The antibody covers a mixed patch on CutA, a small protein from Gammaproteobacteria known for its link to metal tolerance. The patch combines helix ends, strand surface and a proline-rich loop. Both the structures and the changes in binding described here come from a structure prediction model and its own scoring of each interface; nothing is measured.

Target, CutA: MTKAILILCSCPGQIAAEQLAKTLVDSKYAACVTILPTVTSVYRWNDSIETANESLLLIKTNSKHYQALEDTIKQQHPYAIPEIIALPIEHGLASYLSWIEQCTDL
Starting antibody, heavy chain (VH) then light chain (VL): VH: QVQLQESGPGLVAPSQSLSITCTVSGFSLTSYFVNWVRQPPGKGLEWLGMIDHKGNTKYNSALKSRLSISKDNSKSQVFLKMNSLHTDDTARYYCARTDDGRIDYWGQGTTLTVSS VL: DIVLTQSPASLSASVGETVTITCRASGNVYTGLAWYQQKQGKSPQLLVYYISLLADGVPSRFSGSGSGTQYSLKINSLQPDDFGSYYCQHFGSNSSTFGGGTKLEIK

The predicted pose of the binder on its target:
Amino acid sequence: MTKAILILCSCPGQIAAEQLAKTLVDSKYAACVTILPTVTSVYRWNDSIETANESLLLIKTNSKHYQALEDTIKQQHPYAIPEIIALPIEHGLASYLSWIEQCTDL
Amino acid sequence: QVQLQESGPGLVAPSQSLSITCTVSGFSLTSYFVNWVRQPPGKGLEWLGMIDHKGNTKYNSALKSRLSISKDNSKSQVFLKMNSLHTDDTARYYCARTDDGRIDYWGQGTTLTVSS
Amino acid sequence: DIVLTQSPASLSASVGETVTITCRASGNVYTGLAWYQQKQGKSPQLLVYYISLLADGVPSRFSGSGSGTQYSLKINSLQPDDFGSYYCQHFGSNSSTFGGGTKLEIK
């Protein structure tokens, strides 16, 4: 088990995603944020199935920053209930994992 | 062309309830958020709440106990309900769209007067 | 909730002058800040969002800046059409709020 985590966070569009990514990297709460510019979300609303286009952030960081990262996201995120889900990174290239640590060393 | 239009009762007595409808065109409520904002005569803007594309709501904490926002995606309508009206609730009420973290289009607003 | 304090509450200026309106937040708003213009009798219109991004059709003489708790809207070379009220707005997952407004009048 590494100390690195991958956080999934959806945004309403590319502009919101880029602004949030810049905030997280600038604050050193994230080493890197990859943006998937268009994903389709499928959900239920009022007994019908709806779809929406969103952007998805893939946030790479140290697990020790999760709570600060979550708080930062909530402070500027346009959704009332933002998707913020952390996954542990079990394995990774050693030099890349070291780079994540260096970028997020506050 | 993106448009939002508010429709409401105009005049309501104190202690009654307000119901305003925002009818939208040129975009889908499954992809955009709608905000409610009011402006008392001669005063500034006050955010009331919003409903996102998934139907989740958030409200101005000072007014939360009296507000309800809902929508009907198939009719392209968003609804604002406010209970227990006071004369201080007299204002112009706007609905406004959020796109990608910004309020980019506003309705013309509808005036509500709360008076005996 | 974040409280936004705008200053000045009102301002008189001449055509051609440069003015700056400030918005102070009670906590860090990061990039969740926008500016709106409202002319008398009209609906508000977006000027600037995410601190410094100009909305479509807004002339480059408008600019936004700031970080942390201090934000500004600058209007270079005031035009007759710029007089009206200006509001800052913050948004986040819990709530949104507007500043108290700044009225810009012709001197």

Residues are numbered sequentially along each chain, not by an antibody scheme.

The heavy chain lies over the target's strands, around Y43, W45 and E54, and over the loop P78 to I81. In the starting model, K54 pairs with E54 through opposite charges, and F33 rests on P78 and Y79. Heavy D100, in CDR-H3, hydrogen-bonds to the target's backbone at G13, I15 and A16, where a loop runs into a helix. The light chain covers the helical side: Y50 sits over I15, A16 and Q19, Y30 and T31 meet the helix around Q76, and H90 and S93 bond to the stretch from K74 to H77. The starting antibody is the first baseline.

Mutant 1: heavy H53L

H53 is in CDR-H2. Its backbone hydrogen-bonds to the target's Y43, and its side chain lies against Y79. Assuming the binder acquires H53L, the complex is predicted to be more stable, so L53 joins the baseline. L53 keeps both contacts. Leucine is greasier than histidine, which probably suits the ring of Y79 better.

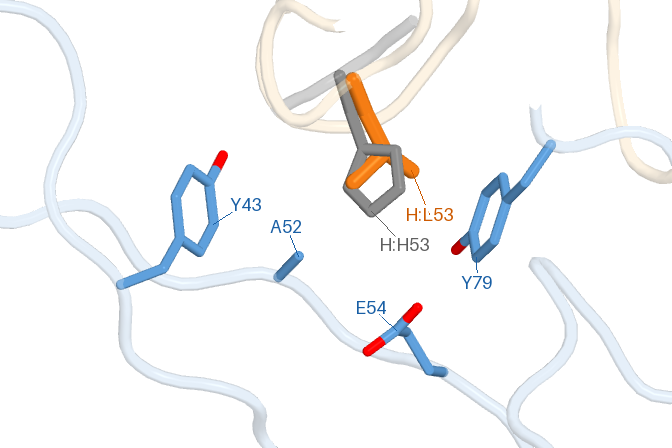
Heavy H53L, with the old side chain in gray, the new one in orange and target residues Y43, A52, E54 and Y79 in blue. These views use one predicted model apiece and draw its polar contacts as dashes; some don't hold up in repeat predictions, and the text doesn't count them.

Mutant 2: heavy T30S

T30, in CDR-H1, has only loose contact with the target's Y43, E50, T51 and A52 in the current baseline. T30S is expected to leave binding about as it is, and the baseline stands. S30 gains a backbone hydrogen bond to Y43 and sits closer to E50, yet the prediction hardly moves. Both side chains are small and carry a hydroxyl, so a modest effect is reasonable.

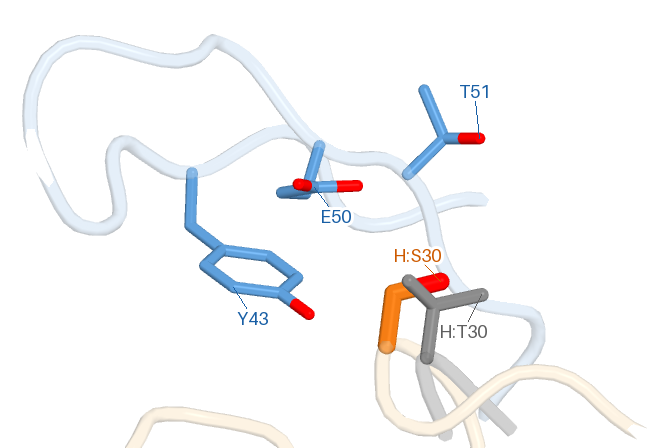
Heavy T30S near target residues Y43, E50 and T51.

Mutant 3: light Y50N

Y50, in CDR-L2, spreads its ring over the target's I15, A16 and Q19. Binding is what is examined for the Y50N variant, and the predicted result is a large loss relative to the baseline, which is kept. N50 hydrogen-bonds to Q19 but no longer covers I15 or A16, and bonds from light T31, H90 and S93 to the 75–77 stretch disappear. A short polar side chain probably cannot replace an aromatic ring over this apolar spot.

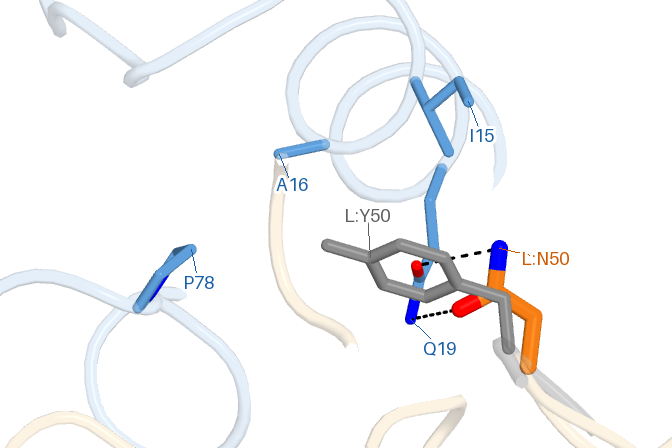
Light Y50N near target residues I15, A16, Q19 and P78.

Mutant 4: heavy N56H

N56, in CDR-H2, lies against the target's I81. When N56H is applied, predicted contact with the target should persist about unchanged, and the baseline stays. H56 rests on I81 just as N56 did, and nothing else shifts. The two side chains appear interchangeable here.

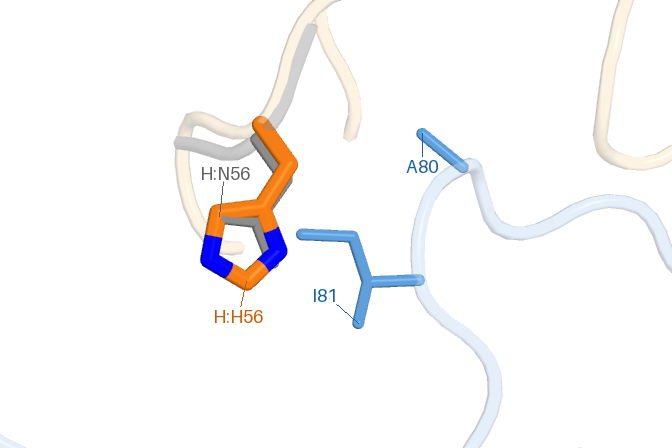
Heavy N56H near target residues A80 and I81.

Mutant 5: heavy F33L

F33, in CDR-H1, sits against the target's P78 and Y79. It is F33L whose consequences are reported here: predicted binding roughly holds, and the baseline is unchanged. L33 touches the same two residues. Heavy D52 gains a hydrogen bond to the backbone of A80, while light H90 loses its bond to the backbone of Q75. Both side chains are hydrophobic, which may be what this spot mainly asks for.

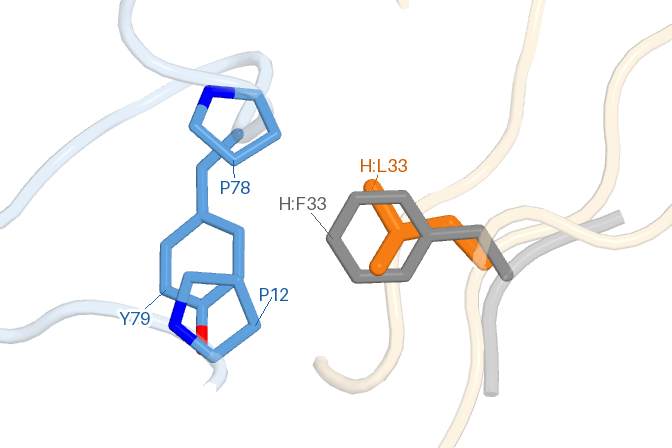
Heavy F33L near target residues P12, P78 and Y79.

Mutant 6: light T31Q + G92E + S93F

T31, in CDR-L1, hydrogen-bonds to the target's Q76 through both backbone and side chain. In CDR-L3, G92 passes loosely by K74 to H77, while S93 bonds to K74, H77 and Y79 and touches P82. In the model, the three mutations together render the binder far less sticky toward the target, and they are dropped. Q31 now rests on Q19 and Q76, E92 hydrogen-bonds to Q75, and F93 keeps only contact with K74. The bonds of S93 are gone, as are those of heavy D100 to G13 and light H90 to Q75. Phenylalanine cannot supply the polar bonds of a serine side chain, but the share of each mutation cannot be told from this mutant.

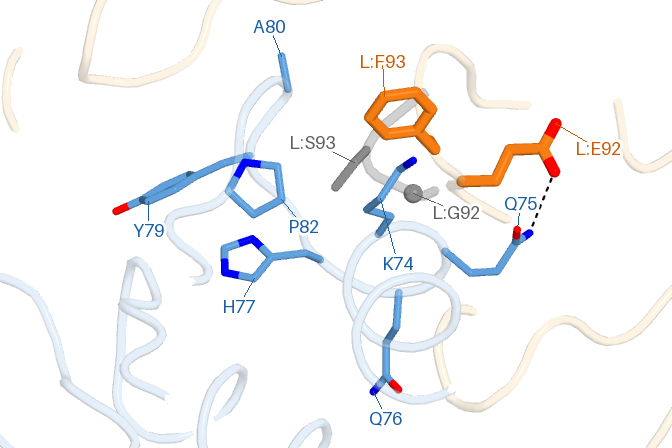
Light S93F and G92E near target residues K74, Q75, Q76, H77, Y79, A80 and P82.

Mutant 7: light G92E

This mutant tests one of those mutations alone, at the glycine that only skims K74 to H77. Assuming the binder acquires G92E, the complex is predicted to be less stable, though the drop is smaller than for the triple mutant. The baseline keeps G92. E92 lies against Q75, and S93 gains a bond to the backbone of K74, but T31, H90 and S93 lose bonds to Q76, Q75 and H77. A large charged side chain in place of glycine probably disturbs its neighbors' bonds.

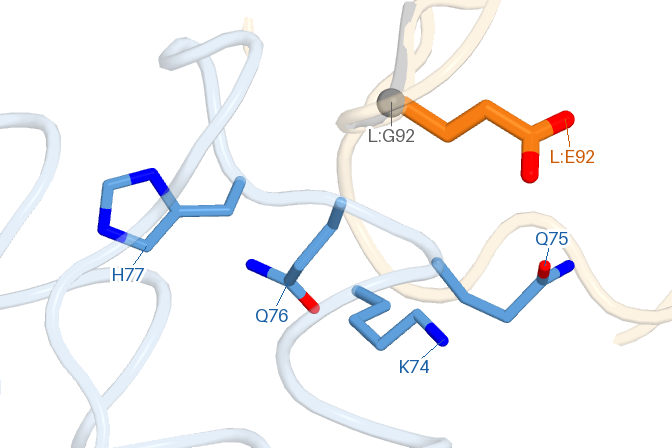
Light G92E near target residues K74, Q75, Q76 and H77.

Mutant 8: light Y30F

Y30, in CDR-L1, lies over the target's T23, T72, Q75 and Q76. Y30F is expected to leave binding about as it is, so Y30 remains. F30 still covers T23, T72 and Q75 and gives up only Q76. The mutation removes just the hydroxyl, so the ring seems to do most of the work.

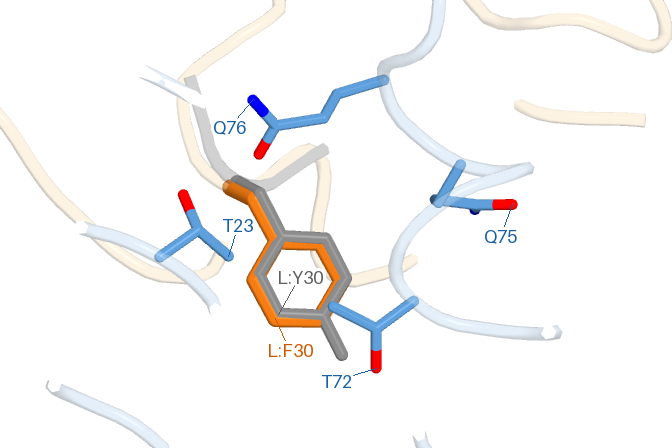
Light Y30F near target residues T23, T72, Q75 and Q76.

Mutant 9: light N94L

N94, in CDR-L3, sits at the edge of the interface with slight contact to the target's K74. Binding is what is examined for the N94L variant, and the predicted result is near parity with the baseline, which stays. L94 has the same slight contact. With so little touching the target, a change from polar to greasy has little to act on.

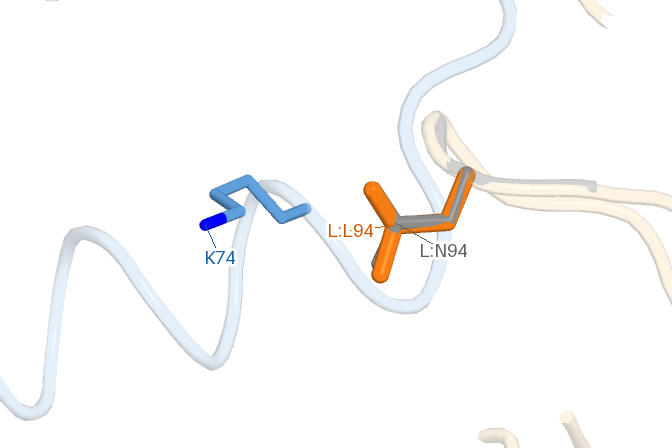
Light N94L near target residue K74.

Mutant 10: heavy D52S

D52, in CDR-H2, lies near the target's Y79 and A80 without firm contact. When D52S is applied, predicted contact with the target should weaken greatly, and D52 stays. S52 actually presses on Y79, and light Y30 and S93 gain bonds to Q75 and K74. Against that, heavy N56 leaves I81, heavy D100 loses G13 and light T31 loses its backbone bond to Q76. The loss of a negative charge may matter, but these contacts do not explain so large a drop.

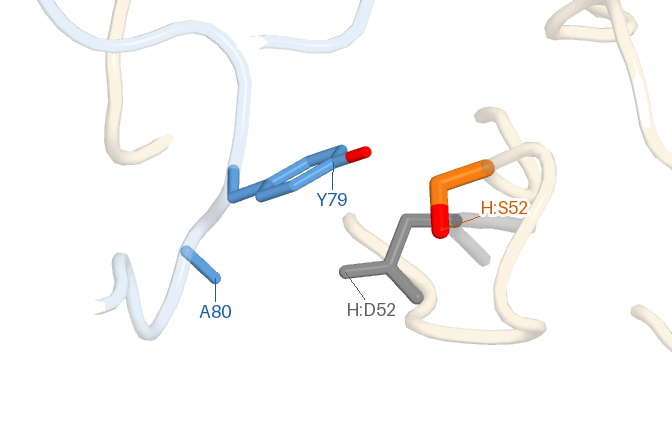
Heavy D52S near target residues Y79 and A80.

Mutant 11: heavy M50F + heavy I51Y + light G92Q

M50 and I51 are in CDR-H2, where M50 touches the target's A80 and I51 only grazes W45. G92 is the light-chain glycine near K74 to H77. It is these three mutations whose consequences are reported here: predicted binding worsens greatly, and the baseline is kept. F50 stays on A80, Y51 bonds to W45 and lies against it, and Q92 rests on Q75. Yet heavy F33 loses both P78 and Y79. The added bulk in CDR-H2 may push F33 aside, though the mutations cannot be separated.

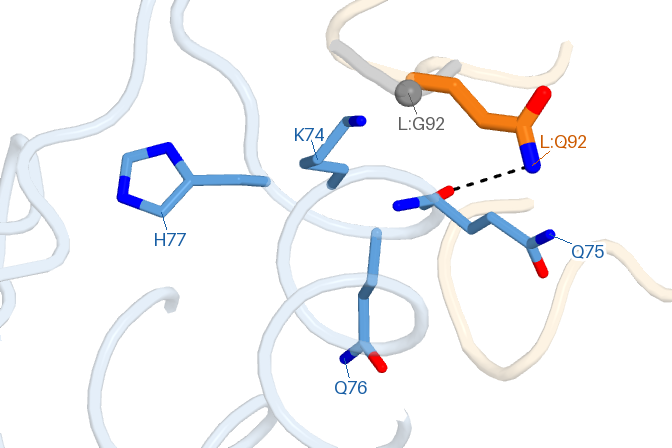
Light G92Q near target residues K74, Q75, Q76 and H77.

Mutant 12: light Y50D

Here the CDR-L2 tyrosine over I15, A16 and Q19 is replaced by an acid. In the model, Y50D renders the binder far less sticky toward the target, so Y50 stays. D50 is left with a faint touch on I15. Heavy D100 loses its bond to G13, and light Y30 leaves T72 and Q75, despite new heavy-chain contacts at Y79 and H77. As with asparagine, a small polar side chain is probably a poor match for this apolar surface.

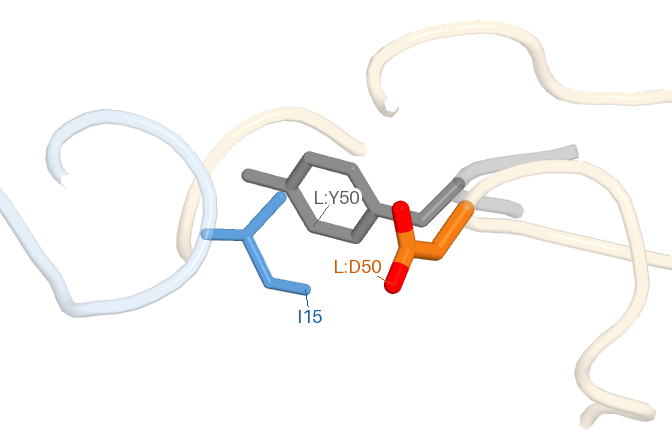
Light Y50D near target residue I15, with the old binder laid onto the new pose.

Mutant 13: light T31N + F91Y + G92E

T31 holds Q76 through two kinds of hydrogen bond, F91 lies on the target's Q76 and P78, and G92 skims the nearby helix end. Assuming the binder acquires all three mutations, the complex is predicted to be far less stable, and the baseline stands. N31 and E92 make only loose contact, and Y91 has none that lasts. G92E alone costs less than this, so T31N, F91Y or the combination probably adds to the harm.

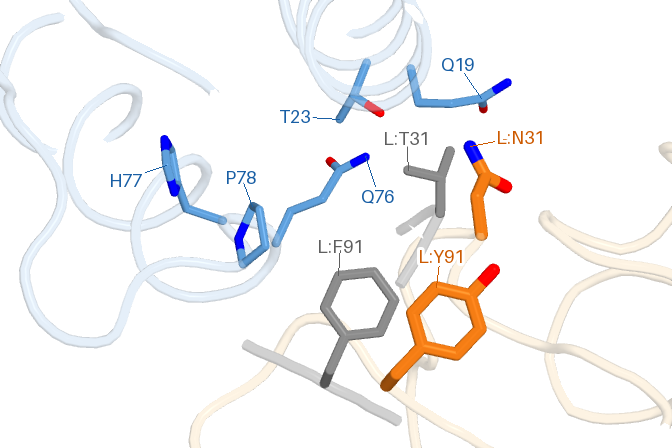
Light T31N and F91Y near target residues Q19, T23, Q76, H77 and P78.

Mutant 14: light G32A

G32, in CDR-L1, only brushes the target's Q76. G32A is expected to improve binding, and A32 joins L53 in the baseline. A32 now sits firmly on Q76, and T31 gains a bond to Q19. S93 bonds to the backbone of K74 but gives up H77 and Y79 as side-chain partners. The added methyl group probably fills a little space beside Q76 without crowding it.

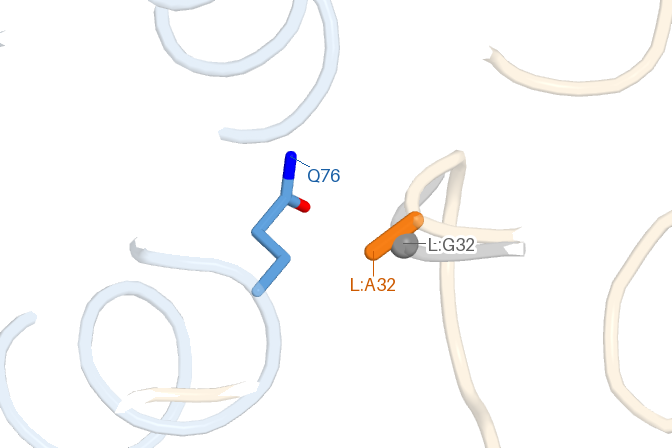
Light G32A near target residue Q76.

Mutant 15: heavy N56H + D100E + R102Y

N56 rests on I81. In CDR-H3, D100 hydrogen-bonds to the target's backbone from G13 to A16, and R102 has slight contact with I15. Binding is what is examined for this triple variant, and the predicted result is a gain over the baseline, which takes on all three mutations. H56 stays on I81, and Y102 touches I15 no more than R102 did. E100 keeps its bonds to Q14, I15 and A16, drops the one to G13 and reaches P12. Glutamate keeps the acid and adds length, which may help. N56H was neutral alone on an earlier baseline, but the gain cannot be assigned to one mutation.

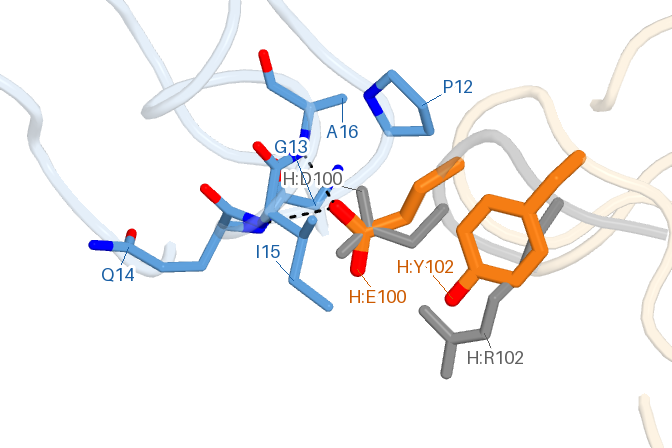
Heavy D100E and R102Y near target residues P12, G13, Q14, I15 and A16.

Mutant 16: heavy T30S + heavy T98A + light N94E

T30 is loosely placed near Y43 and E50 to A52, T98 in CDR-H3 has no steady target contact, and N94 only grazes K74. When these mutations are applied together, predicted contact with the target should weaken, and the baseline is retained. E94 forms a salt bridge with K74, as opposite charges allow, while S30 and A98 change little locally. Light I2 and N28 lose their contacts with Q75. The new salt bridge does not make up the difference, and the contacts do not show which mutation is to blame.

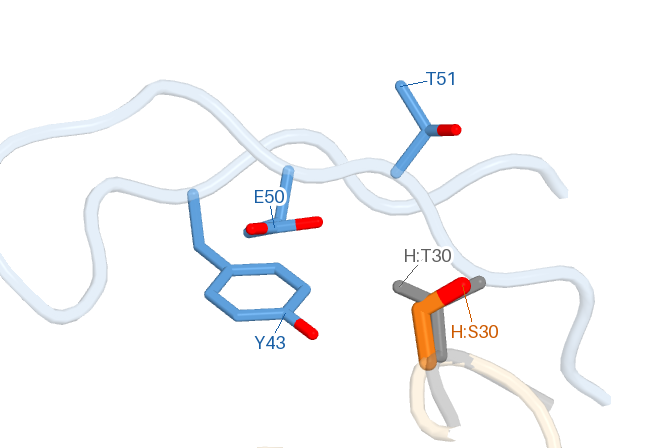
Heavy T30S near target residues Y43, E50 and T51.

The best design

The overall best is the baseline after mutant 15, with heavy H53L, N56H, D100E and R102Y and light G32A. It is predicted to bind far better than the starting antibody, and the model is confident of its interface.

Final antibody, heavy chain then light chain: VH: QVQLQESGPGLVAPSQSLSITCTVSGFSLTSYFVNWVRQPPGKGLEWLGMIDLKGHTKYNSALKSRLSISKDNSKSQVFLKMNSLHTDDTARYYCARTDEGYIDYWGQGTTLTVSS VL: DIVLTQSPASLSASVGETVTITCRASGNVYTALAWYQQKQGKSPQLLVYYISLLADGVPSRFSGSGSGTQYSLKINSLQPDDFGSYYCQHFGSNSSTFGGGTKLEIK

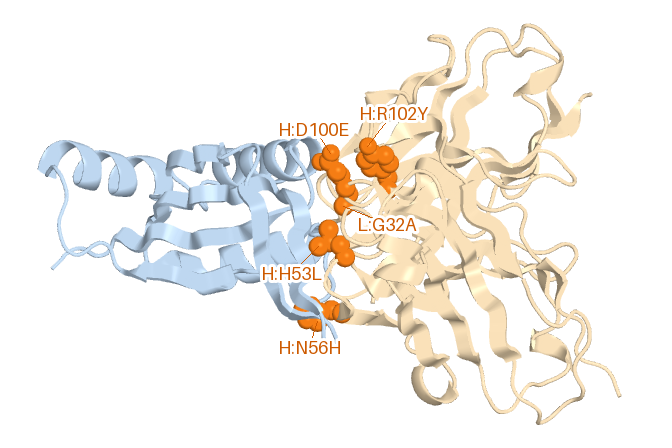
The whole final complex, with the target in pale blue, the binder in pale orange and the side chains that differ from the start as orange spheres.

What this target wants from a binder

The predictions favor a large aromatic side chain at light Y50, over I15, A16 and Q19; both small polar replacements cost a great deal. Light position 30 also wants a ring over T23, T72 and Q75, with or without the hydroxyl. On the heavy chain, hydrophobic side chains suit positions 33 and 53, against P78 and Y79, and position 33 accepts either phenylalanine or leucine.

An acid at heavy position 100 suits the exposed backbone from Q14 to A16. Glutamate appears in the best design, though its own share of the gain is unproven. Heavy D52 is best left alone, even though its contacts do not show why.

Around Q76, the predictions favor small side chains that leave the light chain's hydrogen bonds in place. Alanine at light position 32 helps, while glutamate at position 92 hurts by itself. Larger changes at T31 and S93 appear only in poor combinations, so caution there is sensible but not proven.

Edge positions offer little: heavy 30 and light 94 each tolerate a single swap, and a new salt bridge to K74 does not rescue the combination that contains it. A new contact is worth having only if the existing ones survive it.